# Reading side-chain replacements in a nanobody against UPF0235 protein C3F15_03840

The target, UPF0235 protein C3F15_03840 from Acidobacteriota: MAVADGVQLQLRVKPGGRADRLVGPHDGALKLEVRAAPERGRANEAVIRLLAGVLGVGRSQVAVIAGTTGRDKVVSVSGLSAVDVARRLEAEGIPAAARG

The starting nanobody (VHH): QVQLVESGGGLVQPGGSLRLSCAASGSIFSEYNMGWYRQAPGKQRELVAHINFLGITKYADSVKGRFTISRDNAKNTVYLQMNSLKPEDTAVYYCNESAFDPNMFIRPLGAPIDSWGQGTQVTVSS

In silico complex, binder last:
Amino acid sequence: MAVADGVQLQLRVKPGGRADRLVGPHDGALKLEVRAAPERGRANEAVIRLLAGVLGVGRSQVAVIAGTTGRDKVVSVSGLSAVDVARRLEAEGIPAAARG
Amino acid sequence: QVQLVESGGGLVQPGGSLRLSCAASGSIFSEYNMGWYRQAPGKQRELVAHINFLGITKYADSVKGRFTISRDNAKNTVYLQMNSLKPEDTAVYYCNESAFDPNMFIRPLGAPIDSWGQGTQVTVSS
Repeated sequence: MAVADGVQLQLRVKPGGRADRLVGPHDGALKLEVRAAPERGRANEAVIRLLAGVLGVGRSQVAVIAGTTGRDKVVSVSGLSAVDVARRLEAEGIPAAARG
Repeated sequence: QVQLVESGGGLVQPGGSLRLSCAASGSIFSEYNMGWYRQAPGKQRELVAHINFLGITKYADSVKGRFTISRDNAKNTVYLQMNSLKPEDTAVYYCNESAFDPNMFIRPLGAPIDSWGQGTQVTVSS
């Protein structure tokens, strides 16, 4: 039996913002903001820290796997199913899908 | 490996109804997005109805109000109830299972590949 043991998240990251926070679904991505500048992997580290905290997983369970230098990123999260991730984001006020 | 088996197609008169079923195996069905697509001879395959893993549905304009997609996660099955059938609904209908939904940012890890059934023929003719 194939068991989903993780997810990929499509992200749109705004670096250099006022806070590290989830913004919400936007055009098929989860938009988030980080204070860190985009250079030298700082934004990626902030994204990992933010998502690990929100999802209640260790930082080693979160990795940027595509878009390491751009605003459109793909992040892997191990140890949670897609339903688990959707539920936890909803608890933070973030719907897992846009209506419609 | 994922296998999708469609059933329920056939020949029906205009105005009639059919219910298509698609049974999935080899995947964690509750984590995946399901869709029905159709392809008439000489035409491109087109989306008919889609239901994501949260149960949110989307329909092609040409079938809204006539077709209903649903899923039964306990039976690993997605359904397409087709009512008020018209000759232009004639096509091979394909079941699709995908980690991708363009309206969602979450996908199951390690499953970016679409899986497709072999199709079931629906013919609407007097």

The site combines the target's N-terminal loop and strand (Ala2 to Gln10), a helix carrying Ala82, Val83, Val85, Ala86 and Leu89, and nearby residues including Pro25, Ala29, Leu30 and Ala96. The nanobody's CDR3 runs along the strand, while CDR1 and CDR2 meet the helix and flanking loops. Numbering is sequential along each chain, with no antibody scheme.

All structures and effects here come from a prediction model, so real binding may differ. Each mutant is built on and compared with the working design, the best one so far.

## E31Q

The E31Q form is predicted to bind worse than the working design. Glu31 in CDR1 hydrogen-bonds to the target's Ser81 and the backbone of Ala82 and Val83. Gln31 holds no stable contact, and binder Ile28 loses target Ala4. The start of a helix offers free NH groups and partial positive charge, which probably suit a carboxylate better than an amide.

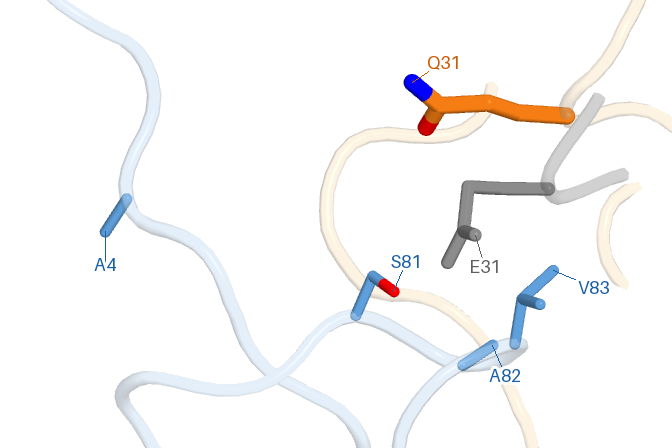
E31Q near target Ala4, Ser81, Ala82 and Val83, with the old side chain gray, the new one orange and the target blue. The close-ups each come from a single predicted structure, whose polar contacts are dashed; a bond that most other predictions lack is treated as absent in the text.

## L109Q

With L109Q in CDR3, the computed result is no net effect on binding. Like leucine, Gln109 lies against target Gly6, Val7 and Gln8 and pairs with the Gly6 backbone, an interaction that needs no particular side chain. Binder Glu31 loses its hydrogen bond to target Ser81. The working design stays.

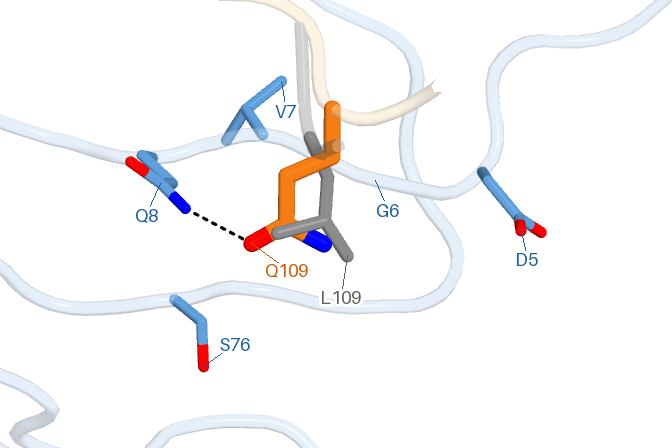
L109Q beside target Gly6, Val7 and Gln8.

## P102T

The expected consequence of P102T is weakened binding. Pro102 in CDR3 only grazes target Gly28, and the mutant cannot be placed confidently. So little contact hardly explains the loss; proline may instead help hold the loop's shape.

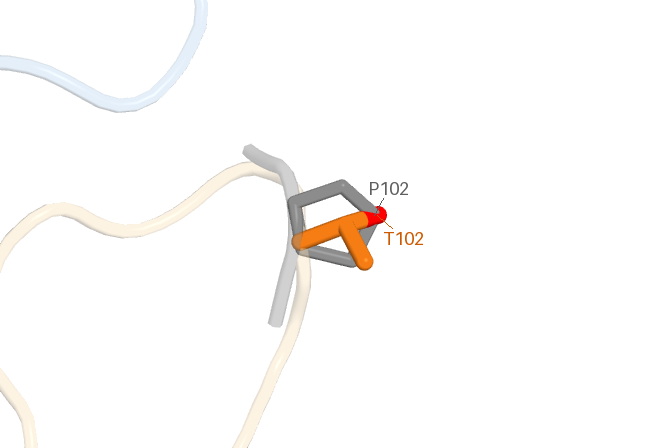
P102T, with no target residue near enough to draw.

## S30W and I106L

With S30W and I106L, the binder is predicted to bind far less strongly, and its placement becomes uncertain. Ser30 in CDR1 just brushes target Val83, whereas Ile106 in CDR3 nestles between strand and helix, against target Val7, Leu9, Ala82, Val85 and Ala86. Either tryptophan's bulk or leucine's different branching could be responsible.

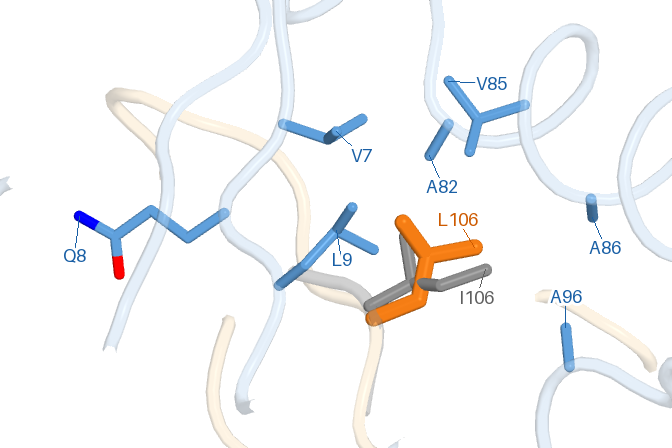
I106L among target Val7, Leu9, Ala82, Val85 and Ala86.

## R107N and L109W

I'd call R107N with L109W a heavy predicted loser, with no reliable pose. Arg107 pairs backbone to backbone with target Gln8 and makes a further hydrogen bond to it, while Leu109 pairs with Gly6. A shorter side chain at 107 or a large ring at 109 might upset this strand pairing.

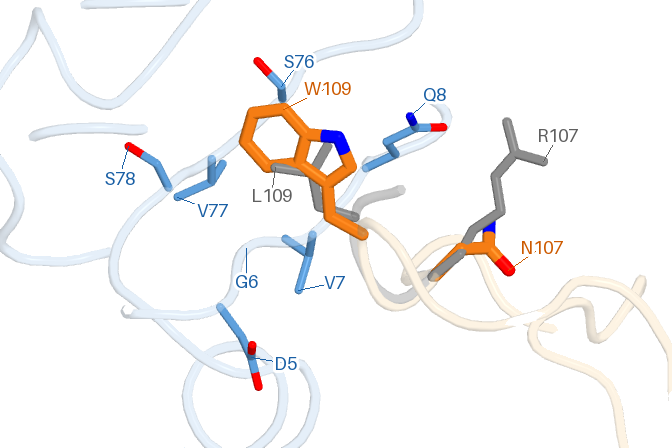
R107N and L109W along target Asp5 to Gln8.

## F53S

Against the target, the modelled F53S form performs far worse than the working design and has no trustworthy pose. Phe53 in CDR2 covers target Ala82, Val83 and Ala86. These small nonpolar residues leave room for a broad ring, and serine is presumably too short and polar to cover them.

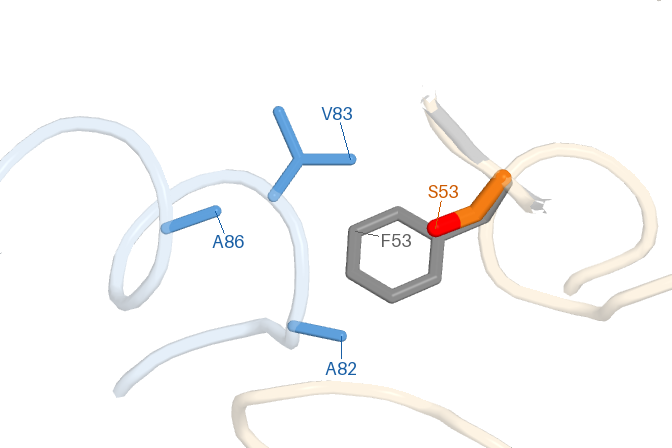
F53S laid onto the earlier design's pose, by target Ala82, Val83 and Ala86.

## E31W

What follows from E31W is a large predicted impairment. The model no longer settles on a binding mode. Tryptophan adds bulk and cannot accept the hydrogen bonds that glutamate takes from the start of the target helix, a likely cause.

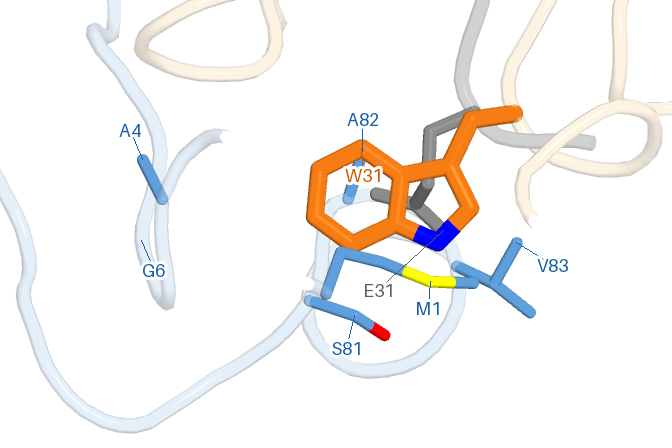
E31W near target Ala4, Ser81, Ala82 and Val83.

## I28D and M104I

The computed consequence of I28D with M104I is weaker binding, without a dependable pose. Ile28 in CDR1 rests on target Ala2, Val3 and Ala4, and Met104 in CDR3 on Ala96. A charge against that nonpolar stretch looks unfavorable, but branching near the backbone at 104 could also hurt.

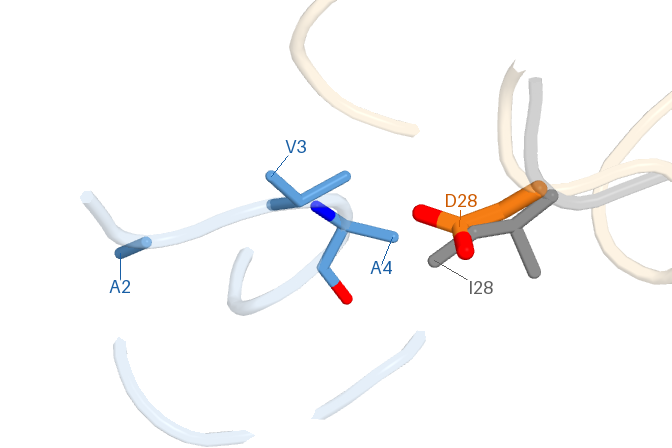
I28D beside target Ala2, Val3 and Ala4.

## L109I

Given L109I, the binder is expected to bind about as strongly. Ile109 keeps leucine's contacts with target Gly6 to Gln8 and adds a backbone hydrogen bond to Asp5, without evident benefit. Medium-sized side chains seem interchangeable here, and the starting sequence remains the working design.

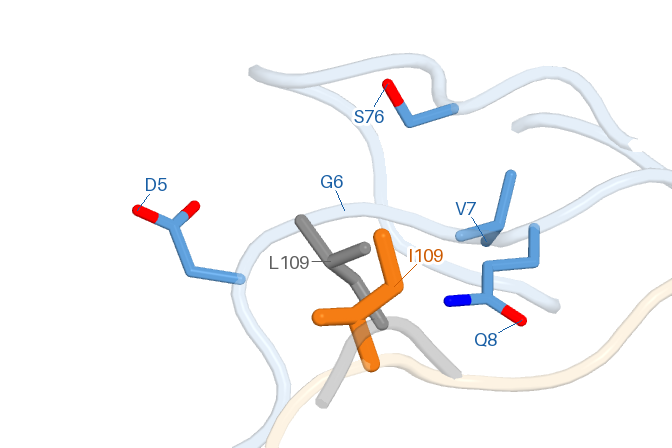
L109I alongside target Asp5, Gly6, Val7 and Gln8.

## M104L and L109Q

I'd call M104L with L109Q a predicted winner. Leu104 touches target Ala97 where methionine touched Ala96, and Gln109 preserves the contacts along Gly6 to Gln8. Since L109Q alone is neutral, the gain probably comes from the less flexible leucine at 104 or from the combination. Both replacements enter the working design.

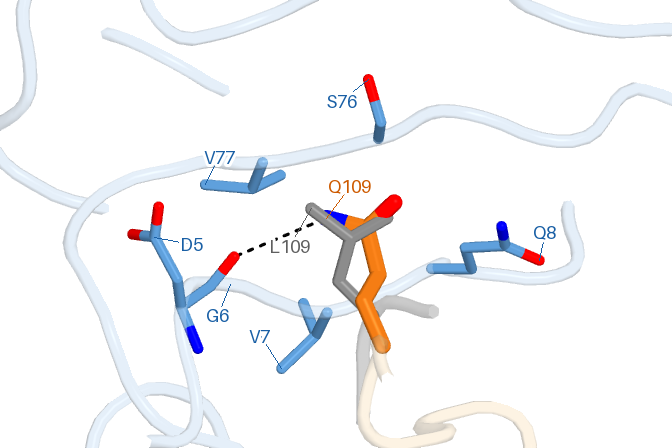
L109Q next to target Asp5 to Gln8.

## S30L and L104Y

The S30L, L104Y form is predicted to perform far worse than the working design. Binder Leu30 reaches target Met1 and bonds to the Ala2 backbone, and Tyr104 spans Ala96 and Ala97. However, binder Ile28 loses target Val3, Phe53 loses Ala86, and Gln109 stops packing against Gln8. The new peripheral contacts may pull the binder out of a better fit.

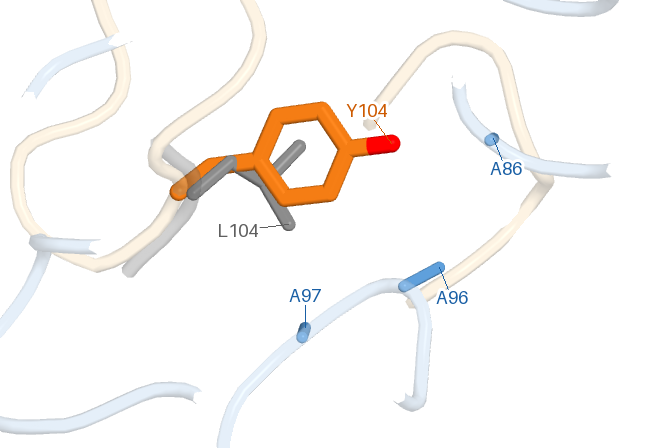
L104Y near target Ala86, Ala96 and Ala97.

## S27H and F105T

Changing the binder by S27H and F105T brings severe computed impairment and leaves the pose unresolved. Ser27 in CDR1 hardly meets target Ala2. Phe105 in CDR3 pairs with the target's Gln10 backbone and sits among Gln10, Pro25, Ala29, Leu30, Leu89 and Ala96. I suspect threonine underfills this largely hydrophobic pocket, though the replacements aren't separated.

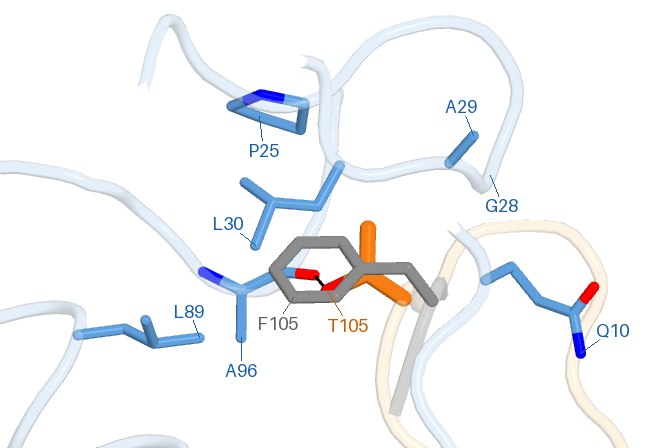
F105T amid target Gln10, Pro25, Ala29, Leu30, Leu89 and Ala96.

## E31V and P102H

The predicted consequence of E31V with P102H is greatly weakened binding, with no convincing placement. Valine cannot reproduce Glu31's side-chain hydrogen bonds at target Ser81 to Val83, and histidine removes the proline constraint near target Gly28. Other replacements at each position lose on their own, so both may contribute.

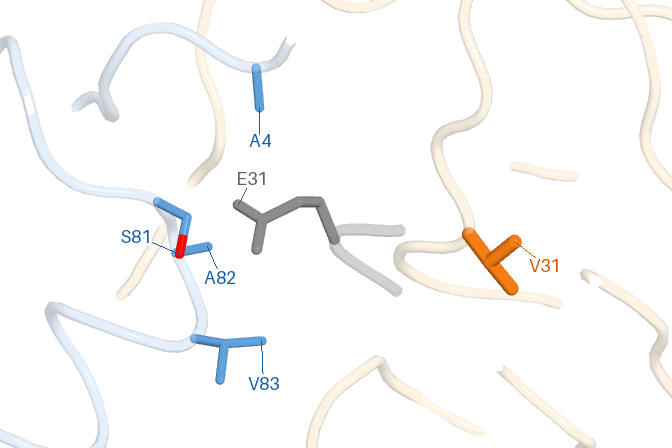
E31V laid onto the earlier design's pose, near target Ser81, Ala82 and Val83.

## L104F and I106R

With L104F and I106R, the binder is expected to bind much less strongly, and no clear pose emerges. Phenylalanine enlarges the side chain that met target Ala97. Arginine puts a charge where Ile106 fits between target Val7, Leu9 and the helix, which looks the costlier change but isn't tested alone.

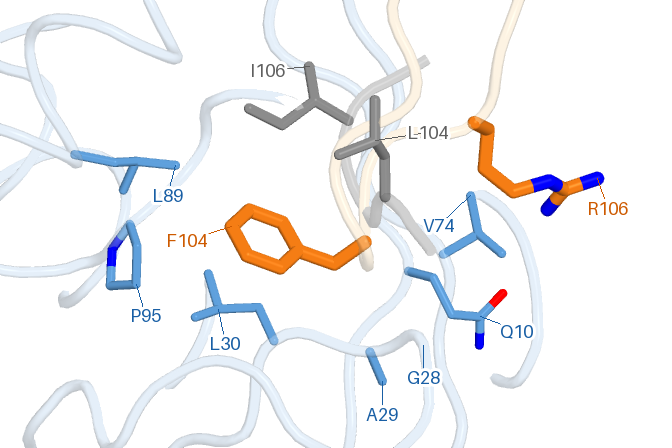
L104F and I106R, with target Gln10, Ala29, Leu30, Leu89 and Pro95.

## E31Y and F105W

I'd call E31Y with F105W a major loser in the predictions, which give no credible pose. Tyrosine removes the carboxylate at the start of the target helix, and tryptophan may overfill Phe105's pocket by target Leu30 and Leu89. The change at 31 could suffice, so this says little about tryptophan itself.

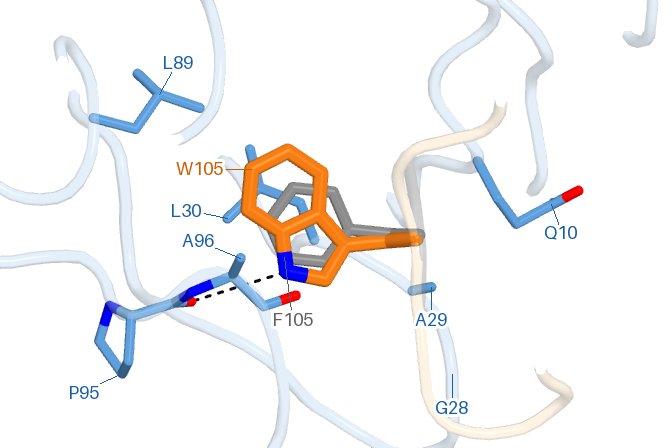
F105W among target Gln10, Ala29, Leu30, Leu89 and Ala96.

## I28P and L54F

The modelled I28P, L54F form does far worse than the working design and cannot be positioned with confidence. Proline might distort CDR1 where Ile28 meets target Ala2 to Ala4. In CDR2, phenylalanine might crowd target Ala96, which Leu54 already touches.

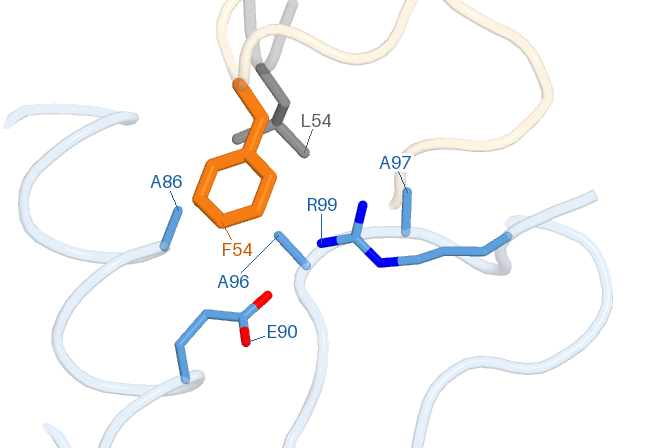
L54F near target Ala86, Glu90, Ala96 and Ala97.

## E31Q with Leu104 and Gln109 in place

Applied to the current working design, E31Q again brings predicted impairment. Gln31 sustains none of glutamate's contacts with target Ala4 and Ser81 to Val83. The same result on both backgrounds supports a role for the charge, since the side chains are nearly the same size.

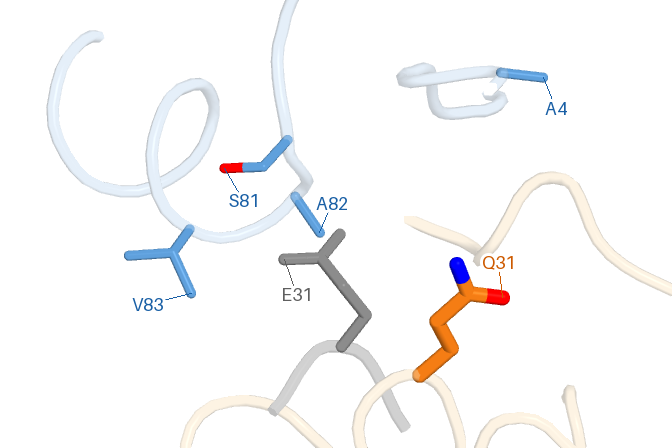
E31Q by target Ala4, Ser81, Ala82 and Val83.

## A111G

The computed consequence of A111G is strengthened binding. Neither alanine nor glycine at this CDR3 position makes lasting contact with the target, so direct contacts don't explain the gain. Glycine may let the loop turn more comfortably after leaving the target strand. It joins the working design.

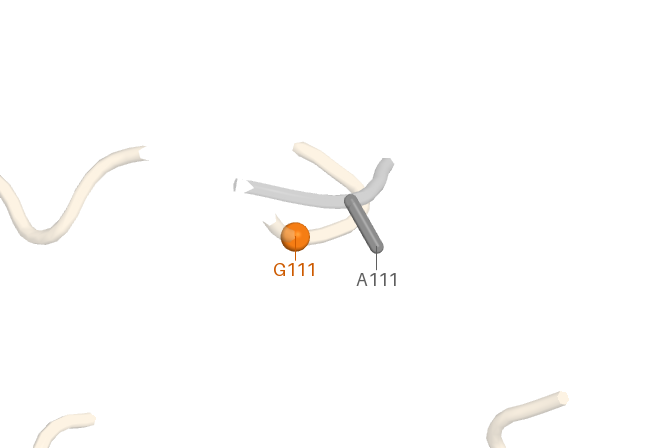
A111G, with no target residue close enough to show.

## E31Q and F100D

With E31Q and F100D, the binder is predicted to bind far less strongly. Gln31 still touches target Ser81 and bonds to the Ala82 backbone, but loses the bond to Val83. Binder Pro108 gains contact with Ala82, while Gln109 loses hydrogen bonds to target Asp5 and Gln8. Neither Phe100 nor Asp100 in CDR3 steadily touches the target, so any effect there is probably indirect.

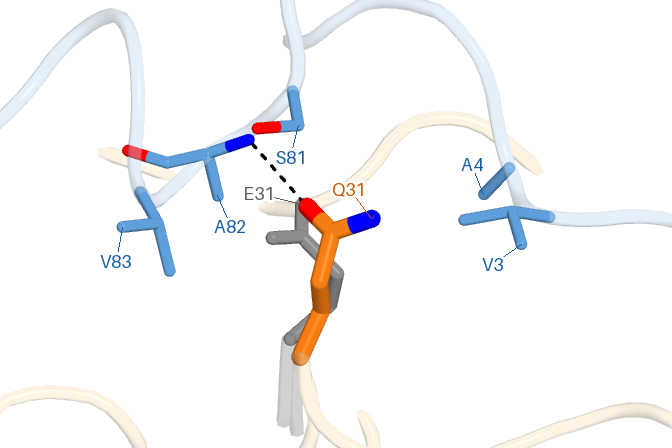
E31Q near target Val3, Ala4, Ser81, Ala82 and Val83.

## What the predictions favor for this target

The best design carries M104L, L109Q and A111G: QVQLVESGGGLVQPGGSLRLSCAASGSIFSEYNMGWYRQAPGKQRELVAHINFLGITKYADSVKGRFTISRDNAKNTVYLQMNSLKPEDTAVYYCNESAFDPNLFIRPQGGPIDSWGQGTQVTVSS

Its predicted binding is far better than that of the starting nanobody, though confidence in the modelled interface is only moderate.

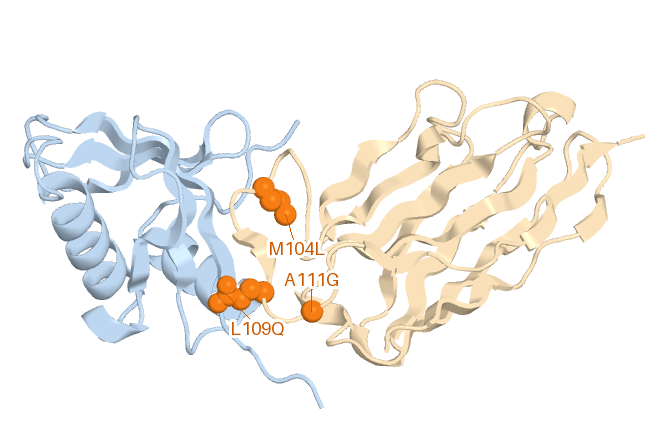
The final complex, with the target pale blue, the binder pale orange and the side chains that differ from the start as orange spheres.

The predictions favor a CDR3 that pairs with the backbone of target Gly6, Gln8 and Gln10 through binder residues 109, 107 and 105. Phe105 and Ile106 supply the hydrophobic packing, and Arg107 is worth keeping, though these three are only changed in double mutants. Position 109 accepts leucine, isoleucine or glutamine, and in the best design glutamine also hydrogen-bonds to target Asp5 and Gln8.

At the target helix, single replacements give the clearest guidance: keep the carboxylate of binder Glu31 at Ser81 to Val83, and a large hydrophobe like Phe53 over Ala82, Val83 and Ala86. Around the rim, the models favor aliphatic side chains, namely binder Ile28, Leu54 and Leu104. Pro102 and Gly111 appear to help through loop shape.

Avoid neutralizing Glu31, shrinking Phe53 or removing Pro102. On the weaker evidence of paired replacements, also avoid charges against the nonpolar patches and extra bulk at binder positions 30, 54, 104 and 109, since added contacts need not improve predicted binding.